The target is a Roadblock/LAMTOR2 domain-containing protein from Deinococcus radiodurans, possibly a single domain of it. The site lies mainly on helices, with a neighboring loop at its edge.

Target sequence: MRHFPASLWSCESCGGFLLCLKRRPVLSASVAASVPFALQRSFPMTMLSKPERLKSILQNLRISLPELRGAMVATTDGLPIAQAFSDNTDANRVAAMAATALGLGKRINDTLGTGSLNEMSVSGVDGQVFIYSVGAKGVLAVVAPAGTNLGLLHMEARDAAQAVASVL

Starting nanobody (VHH): QVQLVETGGGLVQPGGSLRLSCTASGFTGTINRMTWYRQAPGKQRELVAVIYVKDGKINYTDSVRGRFTISRDNTKNMVYLQMNSLKPEDTAVYYCNVNYEPSWGQGTQVTVSS

Here is the predicted structure of the unmutated complex.
């Protein structure tokens, strides 16, 4: 299907004429005259692929928690799907490690009778990694610096994980 | 198909007030988080205010704290932003969002100039 009106920038619901009628020093049919404001709408998200939608969610998570070093969505099989890191991060290795850690956390809780996994975490001197289950087959990994407000982090990450699950 | 429609923007003088409204439709499931963001020309989108539905907690970015008030109407899936004591640096397109939805509305332009 055609995806653009011809040179007139008409939108689906209007001709391309309205703004064409103004200053016409270039009446040699630049016909353009102007682009209707209707064509300046935000792009509908229905045009985005699944990985692009997941990346949008991760970027919004980082906007909400600007101290984050990064976030990633992977499968429970350890395959990266989307990422938003500030640095040069090896996505394949991180996804594989996150999936393994999530599985181990579930097994620990099962063995010790501590219930369904809330999250798996790894704490280092300079930061923490939090790993959440996302639906049946997804993993959300979030990397935060030391001193991050953990209550807020978990609240935001779980809301983001629900959004990720709806996309997967 | 989640659809977000922002309204209430406009041109206002410094010190003035505006009230933004957002309607969320097409959402399935429970709304847990409602937010306002803004994006000034040439800048990244930034968080302005968030309200968490479960416990009612509210947070604001520092530059608007005390001047802006976020609120919501549970029965209509609406969120509002009351903006008082507006400054030129508040000039931006304002967007709402729910539950980290990747969908965005067109936003509503707020322009503060003398």
């Amino acid at each position: 299907m055609r995806h653009f009106p011809a040179s007139l920038w008409s939108c689906e619901s209007c001709g391309g004429f309205l703004l064409c009628l103004k200053r016409r020093p270039v009446l040699s049919a630049s016909v353009a005259a102007s682009v209707p404001f209707a064509l300046q709408r935000s792009f509908p998200m229905t045009m985005l692929s699944k990985p692009e939608r997941l990346k949008s969610i991760l970027q919004n998570l980082r906007i909400s928690l600007p101290e984050l070093r990064g976030a990633m969505v992977a499968t429970t099989d350890g395959l990266p799907i989307a990422q938003a890191f500030s640095d040069n991060t090896d996505a394949n290795r991180v996804a594989a490690m996150a999936a393994t850690a999530l599985g181990l956390g579930k097994r620990i809780n099962d063995t010790l009778g501590t219930g369904s996994l809330n999250e798996m975490s790894v704490s280092g001197v300079d930061g923490q990694v939090f790993i959440y289950s996302v639906g049946a087959k997804g993993v959300l990994a979030v990397v935060a610096p030391a001193g991050t407000n953990l209550g807020l982090l978990h609240m935001e990450a779980r809301d983001a994980a629900q959004a990720v699950a709806s996309v997967l | 198909q989640v659809q977000l429609v922002e309204t209430g923007g406009g041109l206002v003088q410094p010190g003035g007030s505006l009230r933004l409204s957002c309607t969320a439709s097409g959402f399935t499931g429970t709304i847990n988080r409602m937010t306002w963001y803004r994006q000034a020309p040439g800048k990244q989108r930034e968080l302005v205010a968030v309200i968490y539905v479960k416990d009612g907690k509210i947070n604001y970015t520092d530059s608007v704290r005390g001047r802006f008030t976020i609120s919501r109407d549970n029965t209509k899936n609406m969120v509002y932003l009351q903006m008082n004591s507006l400054k030129p640096e508040d000039t931006a397109v304002y967007y709402c969002n729910v539950n980290y939805e990747p969908s965005w509305g067109q936003g509503t332009q707020v322009t503060v100039s003398s």

Residues are numbered sequentially along each chain, not by an antibody scheme. All structures and effects on binding come from computation; none is measured.

Initially, binder R33 (CDR1), Y52 (CDR2) and Y100 (CDR3) converge on target E156, while framework Y37 and W104 rest against target I63 and N60, respectively. Each trial alters the parent, the best design so far. Substituted residues are always the binder's, and their contact partners the target's.

## Trial 1

D55→G/K57→L changes CDR2, where D55 grazes target M155 and K57 has no stable partner. Predicted affinity rises, and the variant becomes the parent. In a shifted pose, G55 makes no lasting contact and L57 lies against C11 and M155. Leucine plausibly suits these nonpolar neighbors, although either substitution could contribute.

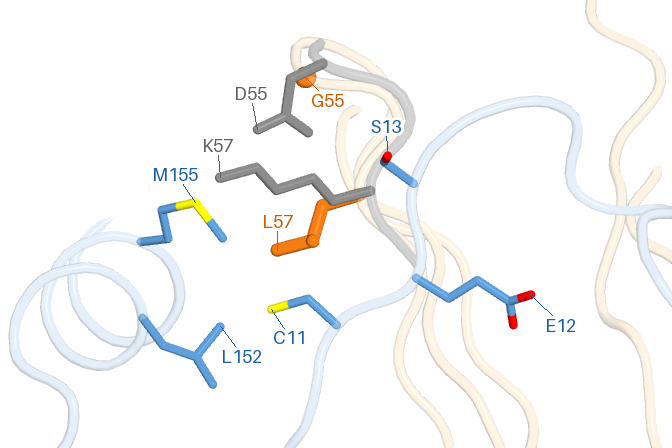
K57→L and D55→G near target C11 and M155, with old side chains gray, new ones orange and target residues blue. Only one of the repeated predictions is pictured each time, with dashes for its possible hydrogen bonds; the discussion ignores those that don't recur across predictions.

## Trial 2

In R33→N/S103→L, the original arginine hydrogen-bonds to target S64, forms a salt bridge with E156 and lies against D159; S103 in CDR3 has no regular contact. The calculation strongly disfavors the pair and yields no reliable pose. Short, neutral asparagine probably cannot replace arginine beside these acidic residues.

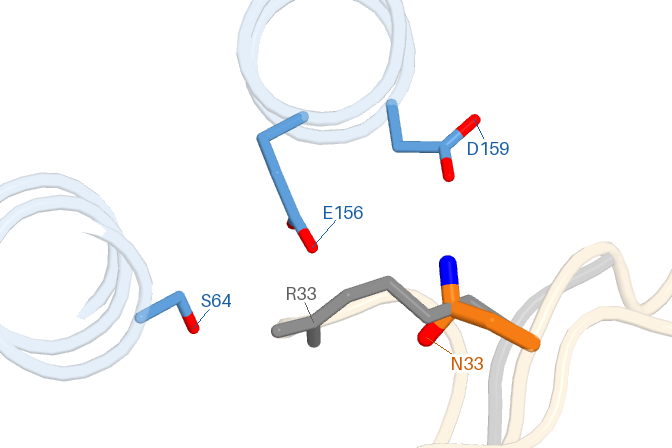
R33→N overlaid on the parent's pose, with target S64, E156 and D159.

## Trial 3

G56→N/N59→L alters CDR2, where G56 has no persistent partner and N59 touches target W9. Computed binding goes up, and both substitutions are kept. The binder adopts a different pose, with N56 unengaged and L59 only brushing L152. These sparse contacts do not explain the gain.

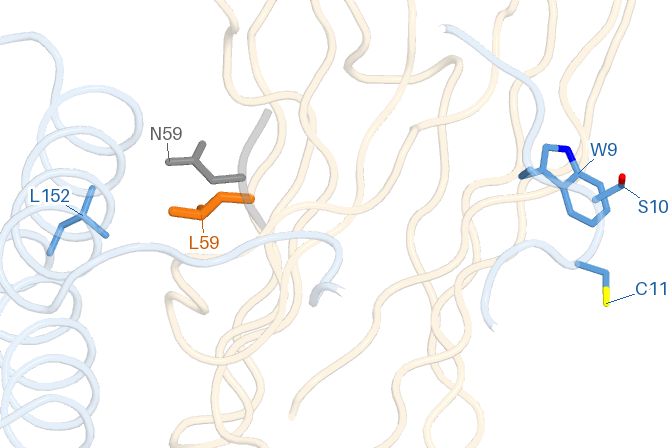
N59→L with target W9, S10, C11 and L152.

## Trial 4

L57→M/Y100→V replaces the leucine on target M155 and a tyrosine that contacts I57, N60, L61, D159 and A160 and hydrogen-bonds to E156. Predicted affinity falls sharply. No dependable pose emerges, perhaps because valine is too small to span the tyrosine's place between the helices.

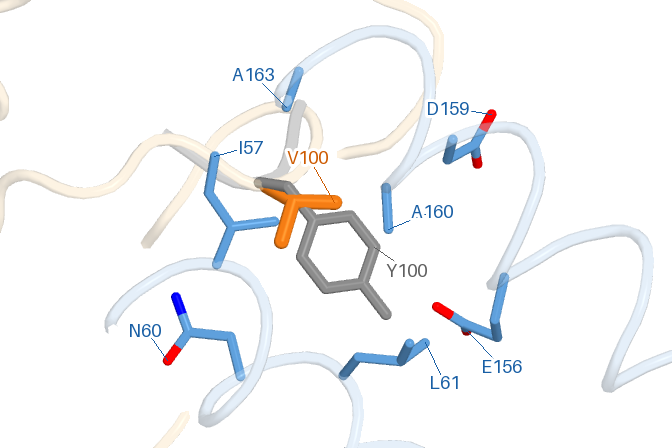
Y100→V overlaid on the parent's pose, with target I57, L61, E156 and A160.

## Trial 5

Y100→F/E101→P removes the hydroxyl that bonds to target E156, along with a CDR3 glutamate that skims N60. The modelled interaction gets much weaker, and the binder's placement is uncertain. Phenylalanine keeps the ring, so the lost hydrogen bond, proline's backbone restriction or both may be responsible.

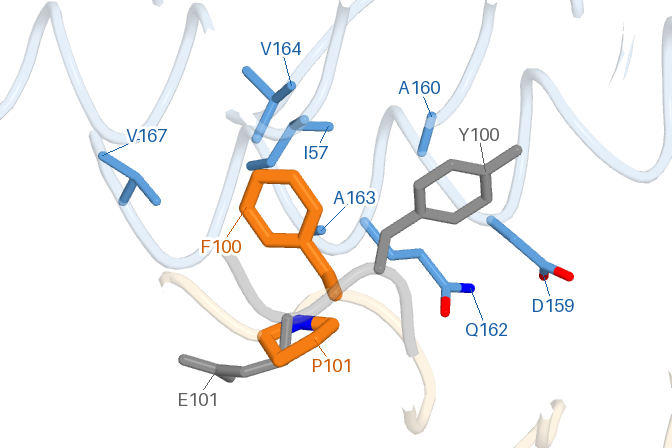
Y100→F and E101→P overlaid on the parent's pose, near target I57, D159 and A163.

## Trial 6

R33→N/P102→I exchanges the arginine paired with target E156 and a CDR3 proline that rests on R53 and I57, its backbone hydrogen-bonded to S56. Computed binding drops steeply, leaving no trustworthy pose. R33→N is shared with trial 2, which casts suspicion on it without clearing I102.

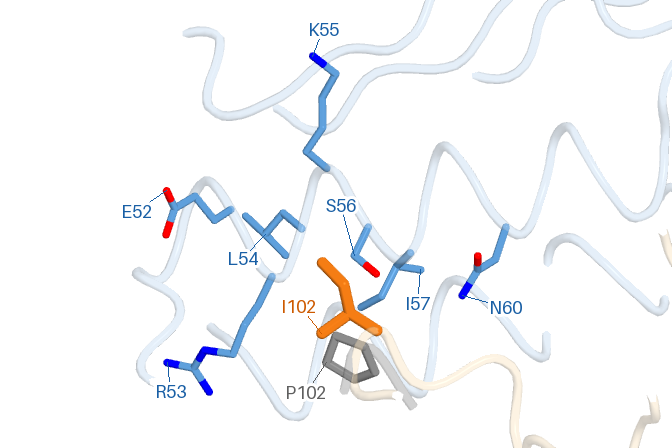
P102→I overlaid on the parent's pose, with target R53, S56 and I57.

## Trial 7

L59→N/P102→A restores N59 in place of the leucine brushing target L152 and replaces the proline on R53 and I57. The pair is heavily disfavored by the calculation. The pose shifts and N59 finds no stable partner, yet A102 retains proline's contacts. Contacts thus explain little; losing proline's rigidity may matter.

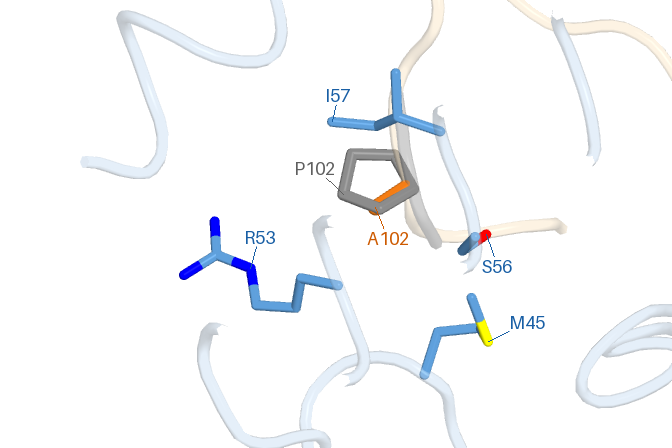
P102→A with target M45, R53, S56 and I57, the parent overlaid on the new pose.

## Trial 8

Y52→R/P102→V changes that proline again, with a tyrosine that contacts target L152 and M155 and hydrogen-bonds to E156. Predicted affinity is far lower. In a different pose, R52 touches M155 and forms salt bridges with E156 and D159, while V102 only grazes M45, R53, S56 and I57. The added charge pairing apparently cannot offset the altered packing.

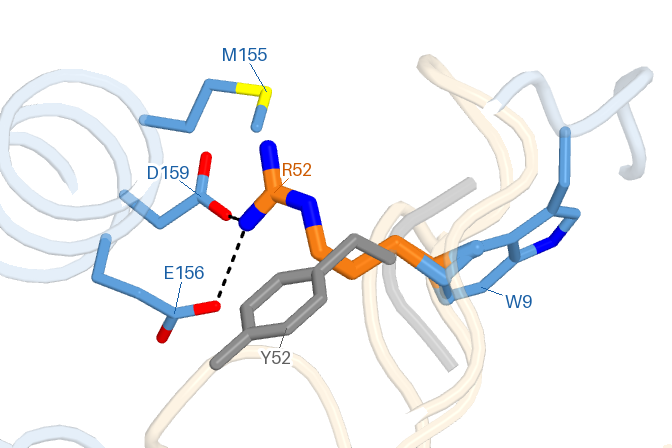
Y52→R with target M155, E156 and D159, the parent overlaid on the new pose.

## Trial 9

G55→E/S103→R lengthens CDR2 and CDR3 residues that both lack a lasting target contact. The modelled interaction gets stronger, and this variant becomes the parent. E55 lies against M155 and R103 against loop residue L48, probably through their aliphatic stems. As the pose shifts, binder Y37 gains packing and a hydrogen bond with target N60, and binder W104 bonds to S56. The benefit may therefore be spread across the interface.

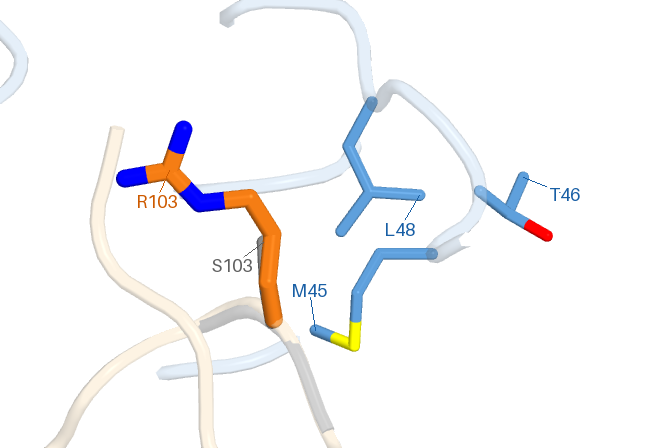
S103→R with target M45, T46 and L48, the parent overlaid on the new pose.

## Trial 10

N99→Y/P102→I alters CDR3, where N99 lightly touches target A163 and P102 sits on R53 and I57. Computed binding goes down markedly. In a different pose, Y99 contacts A163 and hydrogen-bonds to S166, but I102 merely skims M45 and N60. Either bulkier side chain may displace the loop from its former seat.

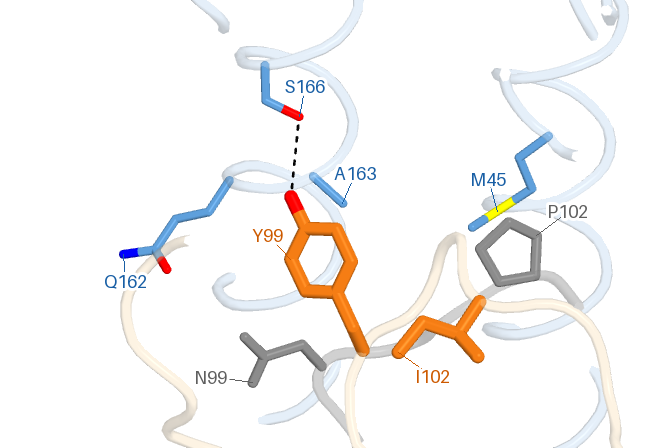
P102→I and N99→Y with target M45, A163 and S166, the parent overlaid on the new pose.

## Trial 11

Y52→F/Y100→F removes the hydroxyls through which these tyrosines bond to target E156. Predicted affinity falls. The rings keep their packing partners and binder L57 settles on M155, but the bonds to E156 disappear, as do the Y37 and W104 contacts gained in trial 9. The hydroxyls likely help position the binder, though their separate roles are unresolved.

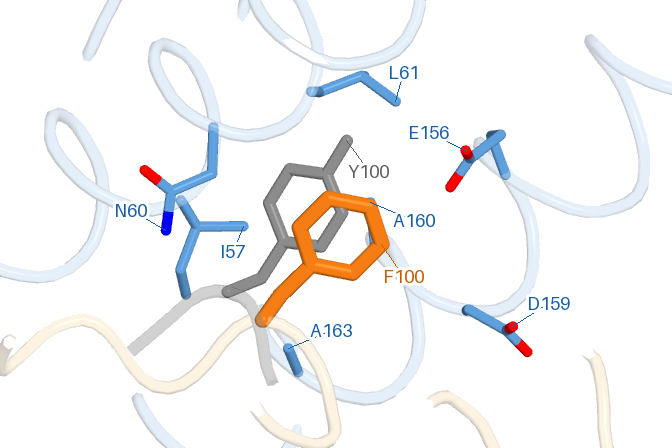
Y100→F with target I57, N60, L61, E156 and A160.

## Trial 12

R33→H/Y100→I replaces the arginine and the CDR3 tyrosine that both engage target E156 and D159. The calculation strongly disfavors the variant and cannot place it reliably. Histidine is shorter than arginine and mostly neutral, and isoleucine has neither ring nor hydroxyl, so the hold on E156 probably suffers.

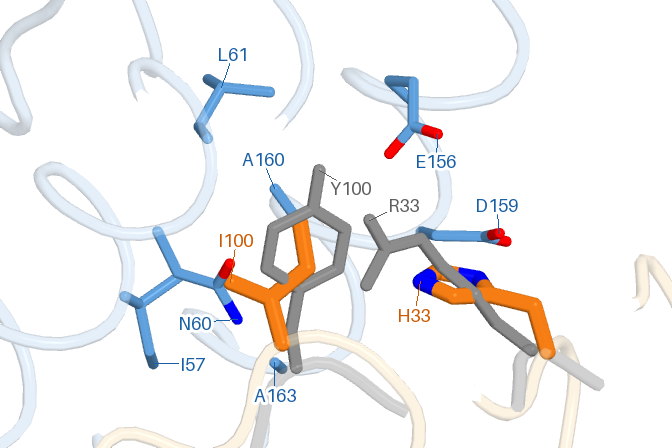
Y100→I and R33→H overlaid on the parent's pose, with target L61, E156 and D159.

## Trial 13

E55→D/L59→D shortens the glutamate on target M155 and makes the position bordering L152 acidic. Computed binding is essentially unchanged, and the parent stays. With a shift in pose, D55 still touches M155, D59 meets R2 and binder L57 settles on M155, while W104 loses its bond to S56. These peripheral positions seem tolerant, or the changes cancel.

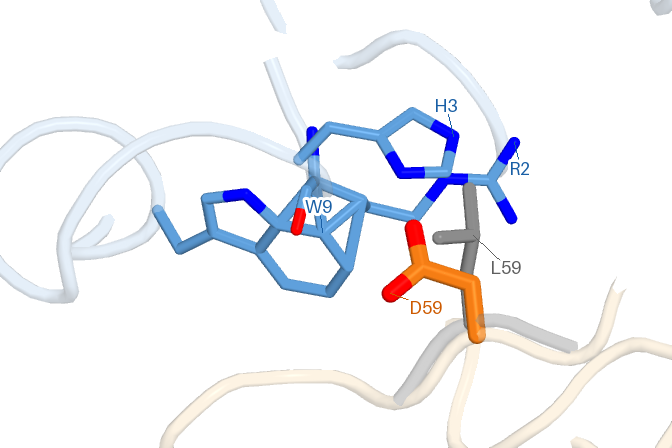
L59→D with target R2, H3 and W9, the parent overlaid on the new pose.

## Trial 14

N32→L/R33→K changes CDR1, where N32 grazes target Q162 and R33 engages S64, E156 and D159. The modelled interaction weakens. K33 keeps the S64 hydrogen bond and E156 salt bridge but leaves D159, which L32 now touches; binder Y37 no longer packs against N60. Lysine may only partly replace arginine's broader charged group, or leucine may suit acidic D159 poorly.

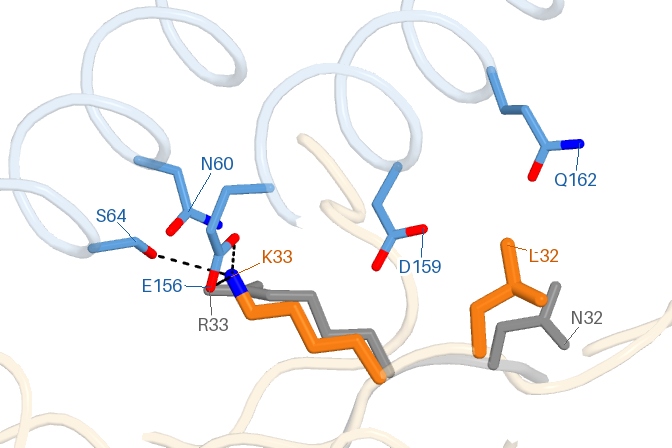
R33→K and N32→L with target S64, E156, D159 and Q162.

## Trial 15

L57→I/N97→G replaces a CDR2 leucine and a CDR3 asparagine that lightly touch target M155 and N60, respectively. Predicted affinity declines. Binder I57 lies against M155, but G97 has no stable contact, and the shifted pose loses the Y37–N60 contacts and the W104–S56 bond. N97 may help support this framework contact area.

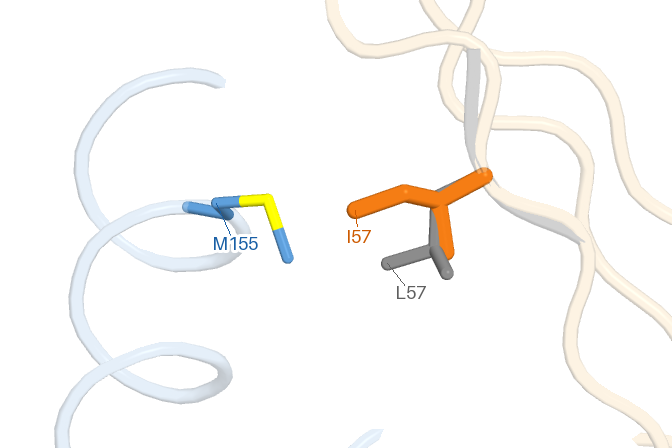
L57→I with target M155, the parent overlaid on the new pose.

## Trial 16

R33→V/P102→Q exchanges the arginine at target E156 and the proline on R53 and I57. Computed binding falls a long way, with no credible pose. Valine cannot form a salt bridge and glutamine lacks proline's compact ring, so both substitutions may contribute.

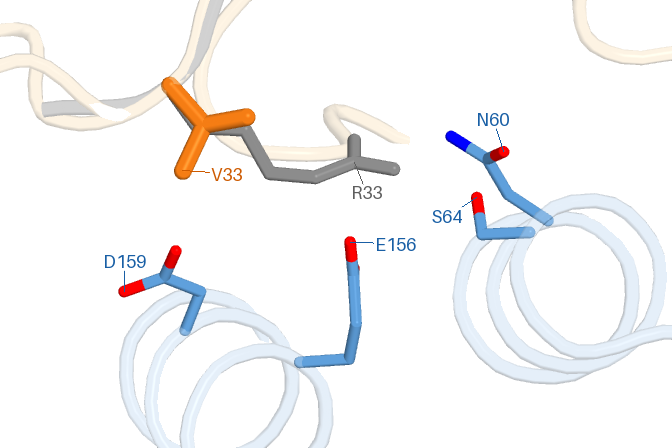
R33→V overlaid on the parent's pose, with target N60, S64, E156 and D159.

## Trial 17

E55→G/P102→A removes the side chain on target M155 and trims the proline beside R53, S56 and I57. The modelled interaction gets far weaker. The pose shifts and G55 loses M155, while A102 again preserves proline's contacts. Since earlier parents accommodate G55 and trial 7 shares A102, loss of proline is the likelier cause.

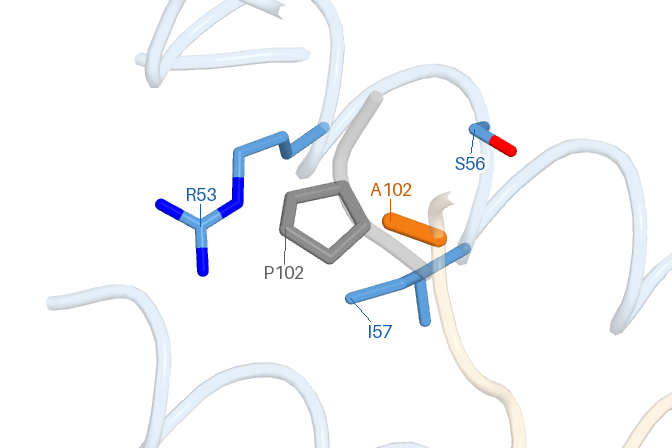
P102→A with target R53, S56 and I57.

## Trial 18

E55→L/Y100→I replaces the glutamate on target M155 and the tyrosine reaching from I57 and L61 to E156. Predicted affinity drops greatly, and the pose is unresolved. As in trials 4 and 12, a branched aliphatic residue seems a poor substitute for Y100, although it is never tested alone.

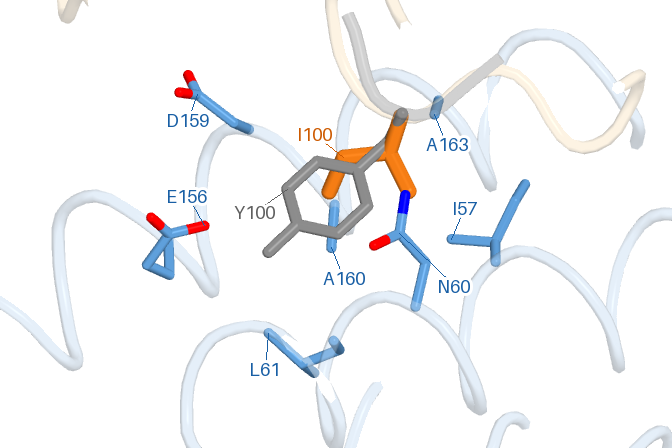
Y100→I overlaid on the parent's pose, with target I57, L61, E156 and A160.

## Final design

The best design comes from trial 9 and carries D55→E/G56→N/K57→L/N59→L/S103→R relative to the start. Its predicted binding is far stronger than the starting nanobody's, and its interface is modelled with confidence.

Final sequence: QVQLVETGGGLVQPGGSLRLSCTASGFTGTINRMTWYRQAPGKQRELVAVIYVKENLILYTDSVRGRFTISRDNTKNMVYLQMNSLKPEDTAVYYCNVNYEPRWGQGTQVTVSS

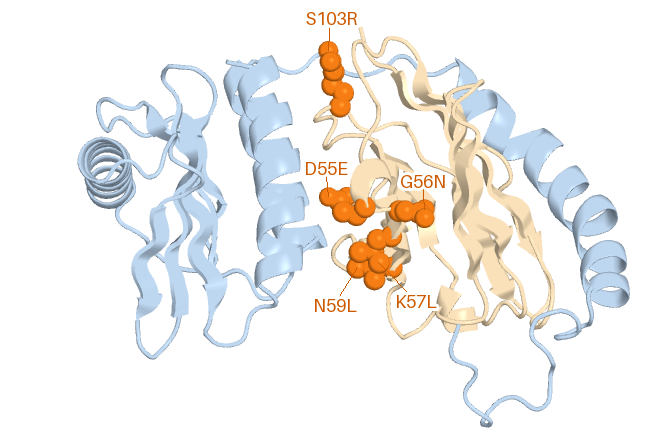
The final complex, with the target pale blue, the binder pale orange and side chains differing from the start as orange spheres.

## What the target wants

The predictions favor a binder organized around target E156. Arginine at binder position 33 supplies a salt bridge there while reaching S64 and D159. Tyrosines at 52 and 100 add hydrogen bonds, the first resting on target L152 and M155 and the second spanning I57, L61 and A160. Proline at 102 fits against R53 and I57, and framework Y37 and W104 bond to N60 and S56, respectively.

The gains arise around this core, with binder E55 on M155, R103 on L48 and L57 near M155; position 59 appears to accept leucine or aspartate. The calculations argue against replacing R33, Y52, Y100 or P102, even conservatively, and against sacrificing the framework contacts for new ones at the edge. Because all substitutions come in pairs, these preferences for individual positions remain inferences.